Engineer: The target is the transcriptional modulator of MazE/toxin MazF from an unclassified Blastomonas, or possibly one domain of it.

Target sequence: MRQFDLLVIEFPFVDQERVRLRPALVLSPAQFIADTGVASLAMITREAASPWPGDVVLVDQASAGLHKPSKVRMKFHSVAVDGAIAVGQLAPDDQRAIRAALKDHLAL

Starting binder: GSDNEMEVLILDKNGNILEEYKLEKEKLDEEKVEKIMKEIKKEVLKRKPGDENSVIVVVGEWEFPLYIRKGRPDAIEKVRKIIKMFMQ

The predicted pose of the binder on its target:
């Protein structure tokens, strides 16, 4: 599992009756994930969802393994990823857009 | 998208629906999963090798083109795993 992998993951924050499979983007470097079993993730939603500040619309959904037009939201969770499935990775242009958005969001 | 529902589509390369399954979490079991996987394999076997004859499997938010990534023999098994995660 590497930075900018696209995951299928169950979110542990939902009630036991409402666990959802969600797409999520890996932000953590591979070494940290290998050492801890934990990754920092950015949430992915459909492009048509109501806008949030810092939303990044993806250019290449297919490389990410996503069927519909999607965006990465500056909404983060750190979770165990031992049950997650990697299904794709962001294309280079989308990776550059995410790096820029993260720098802006975090004031780096 | 409902927490209790998942869509599985088998598409041709042009996006036409070859097969459609609307899965309900409470009614899904191992027998139904295997039936869906057999239909996916059947549609793949109908296609001749070549870019024009691929199929695309959509599982919820995710898609799996079955010929574009030639080094990905596990794509069908990833589809099975995702459906099983939904069932649980």
């Amino acid at each position: 599992m590497r930075q900018f992998d696209l995951l299928v993951i169950e979110f542990p924050f939902v009630d036991q009756e409402r666990v959802r499979l969600r797409p999520a983007l890996v932000l953590s470097p591979a070494q940290f994930i290998a050492d801890t079993g934990v990754a920092s993730l950015a949430m992915i939603t459909r492009e048509a969802a109501s806008p949030w500040p810092g939303d990044v619309v993806l250019v290449d959904q297919a490389s990410a393994g996503l069927h519909k037009p999607s965006k990465v939201r500056m909404k983060f969770h750190s979770v165990a990823v031992d049950g997650a499935i990697a299904v794709g990775q962001l294309a280079p242009d989308d990776q550059r857009a995410i790096r820029a958005a993260l720098k802006d969001h975090l004031a780096l | 998208g409902s927490d209790n529902e998942m869509e599985v589509l088998i598409l041709d390369k042009n996006g036409n629906i070859l097969e459609e399954y609307k899965l309900e979490k409470e009614k899904l079991d191992e027998e139904k999963v295997e039936k869906i996987m057999k239909e996916i394999k059947k549609e793949v076997l109908k296609r001749k090798p070549g870019d024009e004859n691929s199929v695309i499997v959509v599982v919820g938010e995710w898609e799996f083109p079955l010929y574009i990534r030639k080094g990905r023999p596990d794509a069908i098994e990833k589809v099975r795993k995702i459906i099983k995660m939904f069932m649980q």

Analyst: All structures and binding effects here are computational predictions, with no experimental measurements behind them.

Engineer: The first mutant is W62F+K81R. Binder Trp62 rests on the target's Val8, Leu21, Arg22 and Pro23, and binder Lys81 on its Ile85. What happens?

Analyst: It ranks worse than the starting design, which remains the baseline. The binder shifts, placing Phe62 against target Pro23, Ile44 and Thr45, while Arg81 keeps Ile85 and hydrogen-bonds to the Ala84 backbone. Binder Glu61 and Glu63 lose their backbone hydrogen bonds to target His67 and Gly65, which may outweigh the gains.

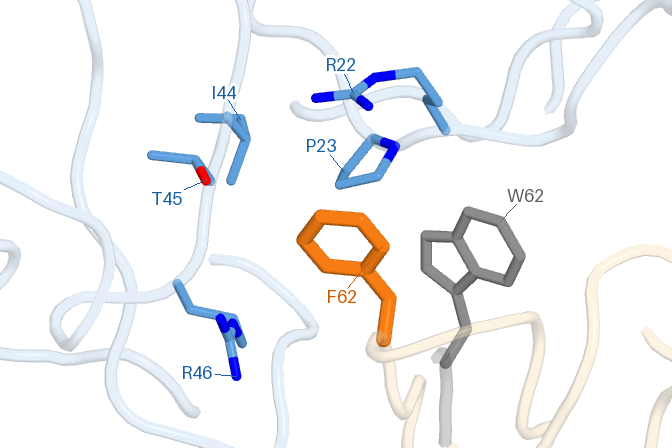
W62F with the old binder overlaid on the new pose, showing the old side chain in gray, the new in orange, and target Arg22, Pro23, Ile44, Thr45 and Arg46 in blue. Dashes in these pictures mark polar contacts in a single prediction; the text follows the consensus of the predictions, so the two can differ.

Engineer: How about V58Q+W62Y? Binder Val58 touches target His67, and Trp62 covers the patch around Leu21.

Analyst: The calculation strongly disfavors it and finds no reliable placement for the binder. Both replacements bring polar groups to packing sites, a possible cost, but I can't separate their effects.

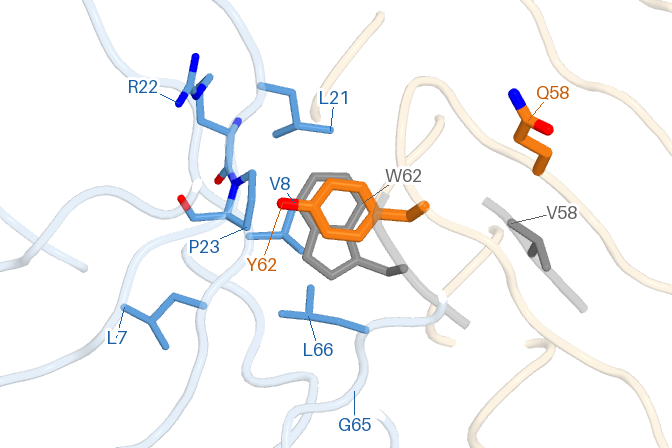
V58Q+W62Y among target residues including Val8, Leu21, Arg22 and Pro23.

Engineer: And F86V? Phe86, in the binder's second helix, only grazes target Leu21.

Analyst: It ranks far worse, with no dependable pose. So light a contact doesn't explain that. The ring may support the binder's own packing in a way the smaller valine cannot.

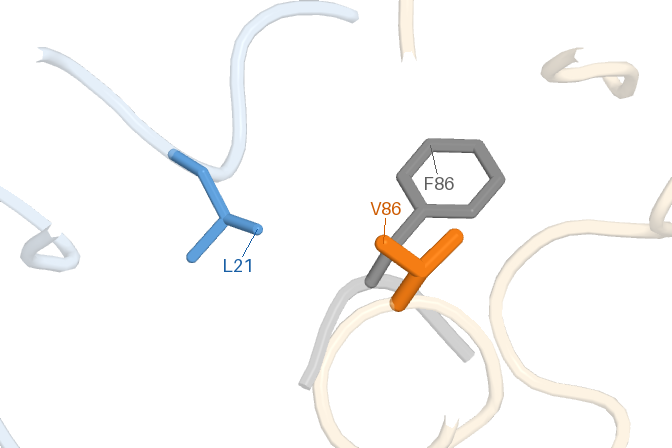
F86V beside target Leu21.

Engineer: What does K81I do in the same helix, where the lysine lies against target Ile85?

Analyst: The modelled interface deteriorates sharply, and the binding position becomes uncertain. Isoleucine might seem a natural partner for Ile85, but its branching near the backbone may fit poorly, or the site may prefer a polar tip.

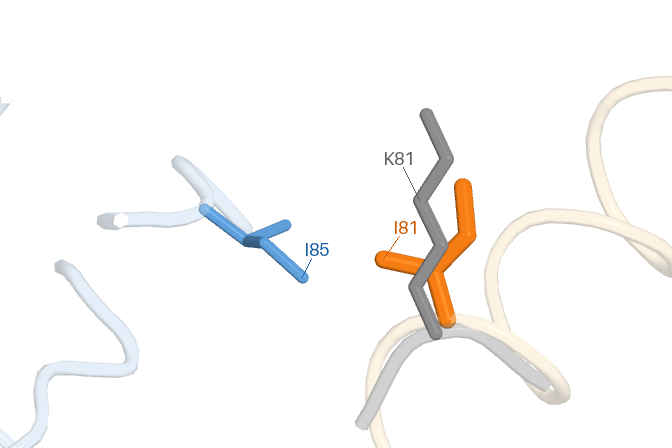
K81I overlaid on the baseline pose, next to target Ile85.

Engineer: Take E63A+I82F. Binder Glu63 pairs its backbone with target Gly65, packs against Leu66 and His67, and hydrogen-bonds to that histidine. Binder Ile82 meets target Val8.

Analyst: This is heavily disfavored and yields no trustworthy complex. Alanine gives up most of the side chain facing the target loop, and phenylalanine may crowd Val8. Either could be responsible.

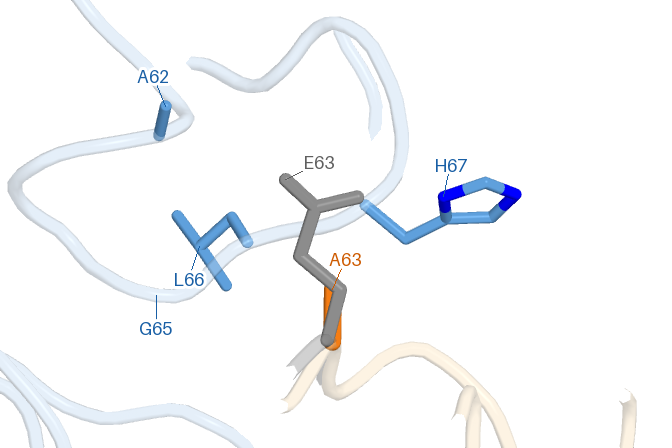
E63A near target Ala62, Gly65, Leu66 and His67.

Engineer: What about M85W? Binder Met85 nestles among the target's Glu10, Leu21 and Ile85.

Analyst: The mutant ranks much worse, with no convincing pose. A flexible methionine can adapt to that space, whereas a broad, rigid indole probably cannot.

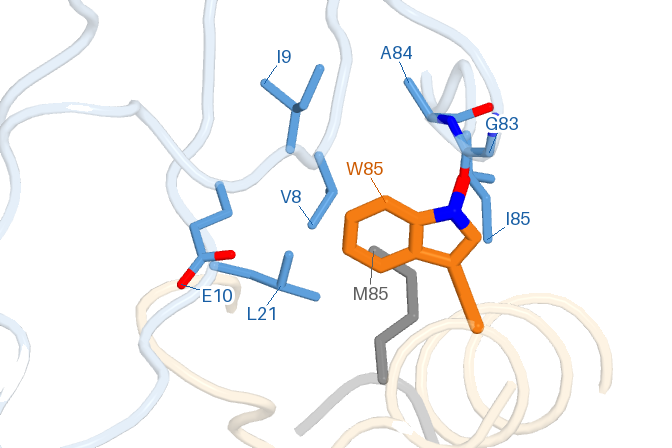
M85W amid target residues including Val8, Glu10, Leu21 and Ile85.

Engineer: Consider P65R. Pro65, on the binder's fourth strand, has no persistent contact with the target.

Analyst: The calculation favors it, so P65R enters the baseline. Arg65 forms a backbone hydrogen bond with target Gly65. Proline lacks an amide hydrogen, so replacing it plausibly frees the strand to pair.

The binder also shifts. Its Ile56 takes over from Val58 against target His67, and its Val59 reaches target Leu21. Binder Glu61 gives up a salt bridge to target Arg46 and its backbone bond to His67, gaining a backbone hydrogen bond with Arg46.

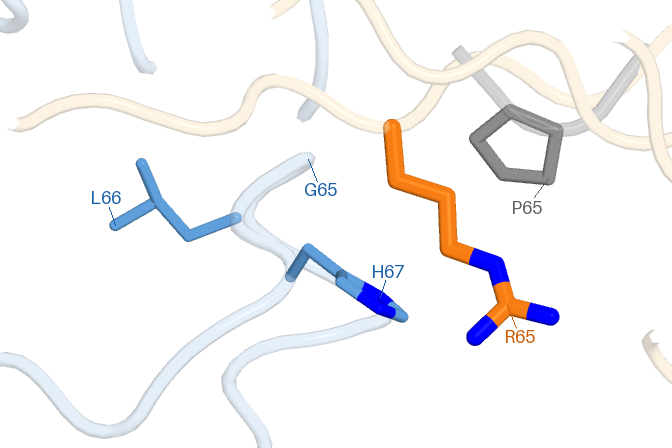
P65R with the old binder overlaid on the new pose, beside target Gly65, Leu66 and His67.

Engineer: How does E63Y+K81R fare? Binder Glu63 now pairs backbones with target His67, packs against His67 and Lys68, and forms a salt bridge with Lys68. Binder Lys81 still touches target Ile85.

Analyst: The modelled interface improves, and both replacements are carried forward. Tyr63 keeps the backbone bond and the packing but loses the salt bridge. Arg81 adds a hydrogen bond to the target's Ala84 backbone while staying on Ile85. The ring's broad surface or the added bond could account for the gain.

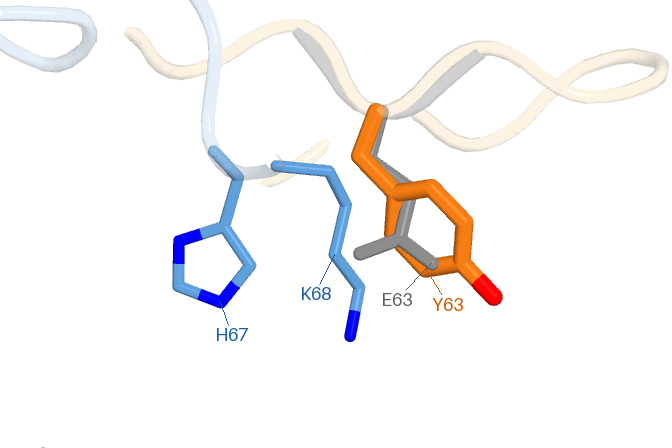
E63Y against target His67 and Lys68.

Engineer: What of W62F+Y67P? In this pose binder Trp62 lies on target Arg22, Pro23, Ile44, Thr45 and Arg46, and binder Tyr67 on target Ala62.

Analyst: It ranks better, and both join the baseline. Phe62 retains Arg22, Pro23 and Thr45. Pro67 has no lasting target contact, but binder Arg65 now packs against target Ala62 and Leu66, so removing the tyrosine may make room for it. W62F also appears in the disfavored first mutant, so either its effect depends on context or its partner replacement decides the result.

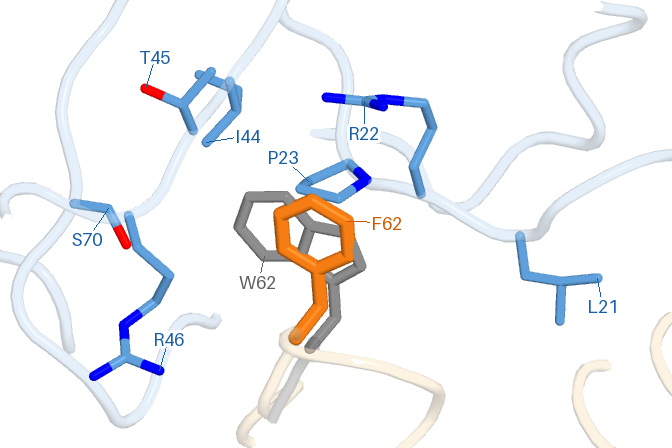
W62F among target residues including Arg22, Pro23, Ile44, Thr45 and Arg46.

Engineer: Suppose Y63E+R65P restores two starting residues. Binder Tyr63 contacts target His67 and Lys68, while binder Arg65 lies along Ala62, Gly65, Leu66 and His67. Both make backbone hydrogen bonds.

Analyst: That is strongly disfavored. Pro65 loses steady contact, and the binder slides toward its original arrangement, with its Glu63 pairing with target Gly65 and its Val58 back on target His67. The packing from binder Ile56 and Val59 disappears. The proline probably prevents the newer strand alignment.

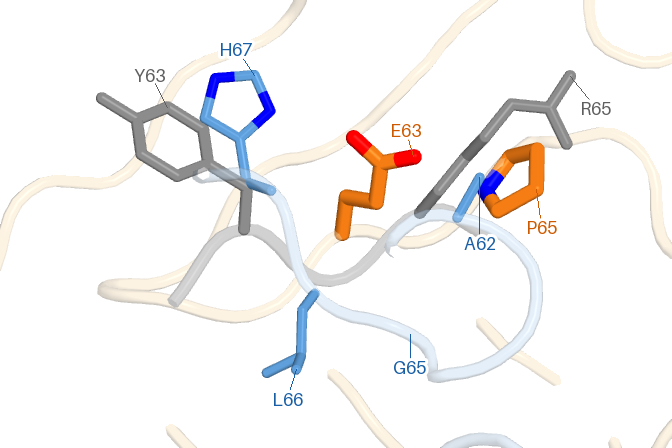
Y63E+R65P with the old binder overlaid on the new pose, near target Ala62, Gly65, Leu66 and His67.

Engineer: And K35E+R65P, which keeps Tyr63? Lys35, in the binder's first helix, has no regular target contact, and Arg65 lies along the target loop as before.

Analyst: It too ranks far worse. Neither new residue holds a contact, and a similar shift returns binder Val58 to target His67. Sharing R65P with the previous mutant points toward the proline, although Glu35 could contribute.

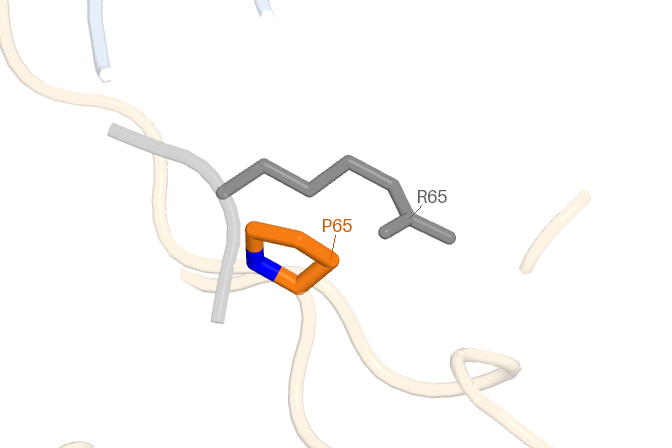
R65P with the old binder overlaid on the new pose, with no target residue near enough to draw.

Engineer: How about E61D+F62Q? Binder Glu61 packs against target Arg46 and shares a backbone hydrogen bond with it. Binder Phe62 covers target Arg22, Pro23 and Thr45.

Analyst: The modelled interface deteriorates. Asp61 keeps the Arg46 contacts and adds a salt bridge to target Arg20, but Gln62 touches only Pro23. The lost aromatic packing likely costs more than the charge pair returns.

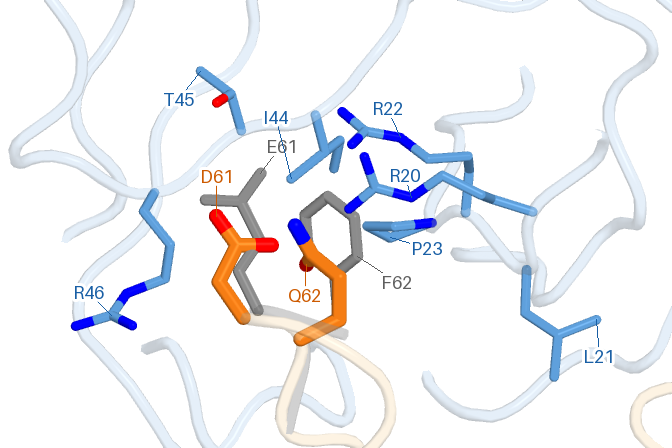
E61D+F62Q near target residues including Arg20, Arg22, Pro23, Thr45 and Arg46.

Engineer: What happens with Y63L+R65A, at the binder positions lining the target loop from Gly65 to Lys68?

Analyst: The calculation disfavors it by a wide margin and settles on no reliable pose. Leucine and alanine can both make backbone hydrogen bonds, so the larger side chains apparently matter at one or both positions.

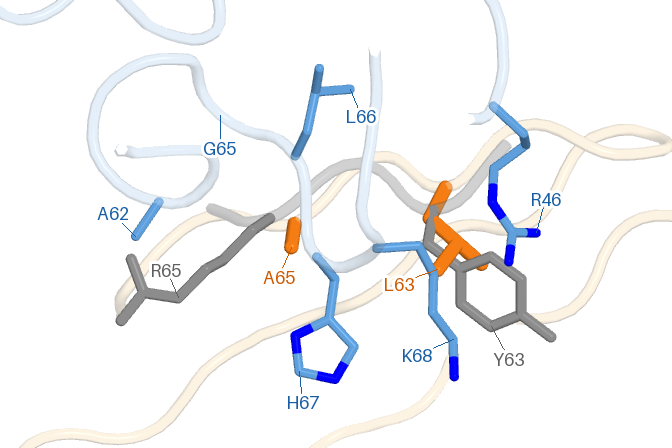
Y63L+R65A overlaid on the baseline pose, near target residues including Gly65, Leu66, His67 and Lys68.

Engineer: Take R81D+I82M. Binder Arg81 bonds to the target's Ala84 backbone and touches its Ile85, while binder Ile82 packs against target Val8 and Ile85.

Analyst: The ranking is essentially unchanged, and the baseline stays. Asp81 loses the hydrogen bond but still touches Ile85, and Met82 keeps the isoleucine's partners. Neither that bond nor a positive charge at binder position 81 seems essential, unless the methionine compensates.

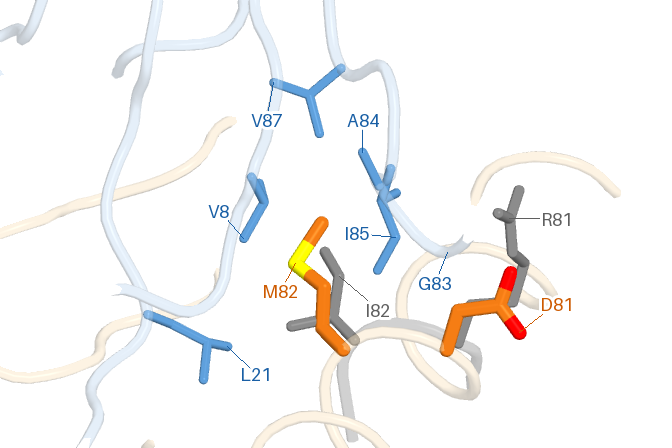
R81D+I82M beside target residues including Val8, Ala84 and Ile85.

Engineer: And F62E+K78V? Binder Phe62 sits on target Arg22, Pro23 and Thr45, and binder Lys78 hydrogen-bonds to the target's Ala86 backbone.

Analyst: This ranks much worse, with no credible placement. Glutamate puts a charge where a ring packs, and valine has no side-chain donor for Ala86. Either change could do the damage.

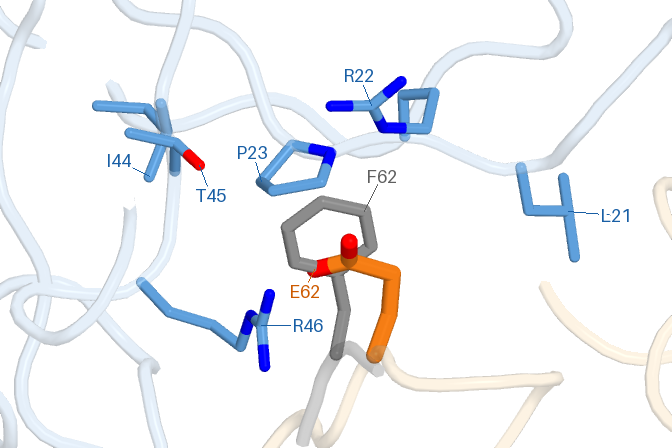
F62E among target residues including Arg22, Pro23, Thr45 and Arg46.

Engineer: What does K35E+I56K give? Binder Lys35 has no steady partner on the target, and binder Ile56 leans on target His67.

Analyst: The modelled interface deteriorates markedly. Neither new residue keeps a target contact. The binder shifts, its Val58 returning to target His67, its Val59 leaving Leu21 and its Phe62 leaving Arg22. Ile56 probably helps hold the favored alignment, though K35E is never assessed alone.

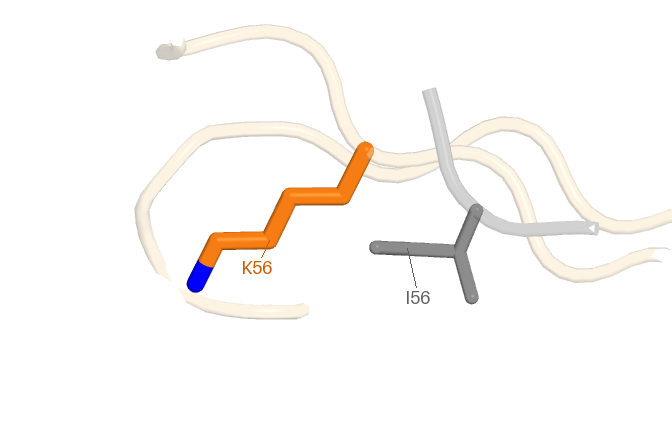
I56K with the old binder overlaid on the new pose, with no target residue near enough to draw.

Engineer: Which design comes out best overall?

Analyst: The baseline carrying W62F+E63Y+P65R+Y67P+K81R. It ranks far better than the start, and its interface is predicted with confidence.

Final binder: GSDNEMEVLILDKNGNILEEYKLEKEKLDEEKVEKIMKEIKKEVLKRKPGDENSVIVVVGEFYFRLPIRKGRPDAIEKVRRIIKMFMQ

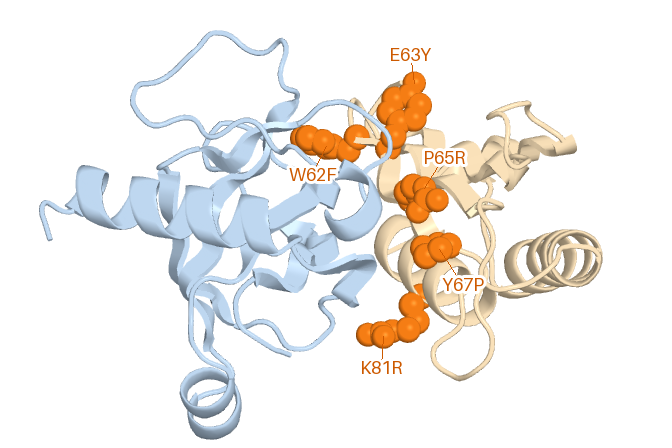
The whole final complex, with the target pale blue, the binder pale orange and the side chains that differ from the start as orange spheres.

Engineer: So what does this target want from a binder?

Analyst: The predictions favor a strand whose positions 63 and 65 pair backbones with target His67 and Gly65, with large side chains such as Tyr63 and Arg65 lying along that loop. The clearest single gain comes from replacing binder Pro65 with arginine. They also favor an aromatic ring at binder position 62 over target Arg22 and Pro23, and a nonpolar residue at 56 against target His67. In the best model, binder Phe64 also packs against target Val8 and Leu66, and an acidic residue at 61 meets target Arg46.

On the binder's second helix, they favor flexible Met85 and aromatic Phe86 near target Leu21, isoleucine or methionine at 82 against target Val8, and a polar residue at 81. Lys78 supplies a hydrogen bond to the target backbone.

The binder residues to avoid on this evidence are proline at 65, isoleucine at 81, tryptophan at 85 and valine at 86. Glutamine or glutamate at 62 and lysine at 56 also look unfavorable, though each is seen only alongside another replacement.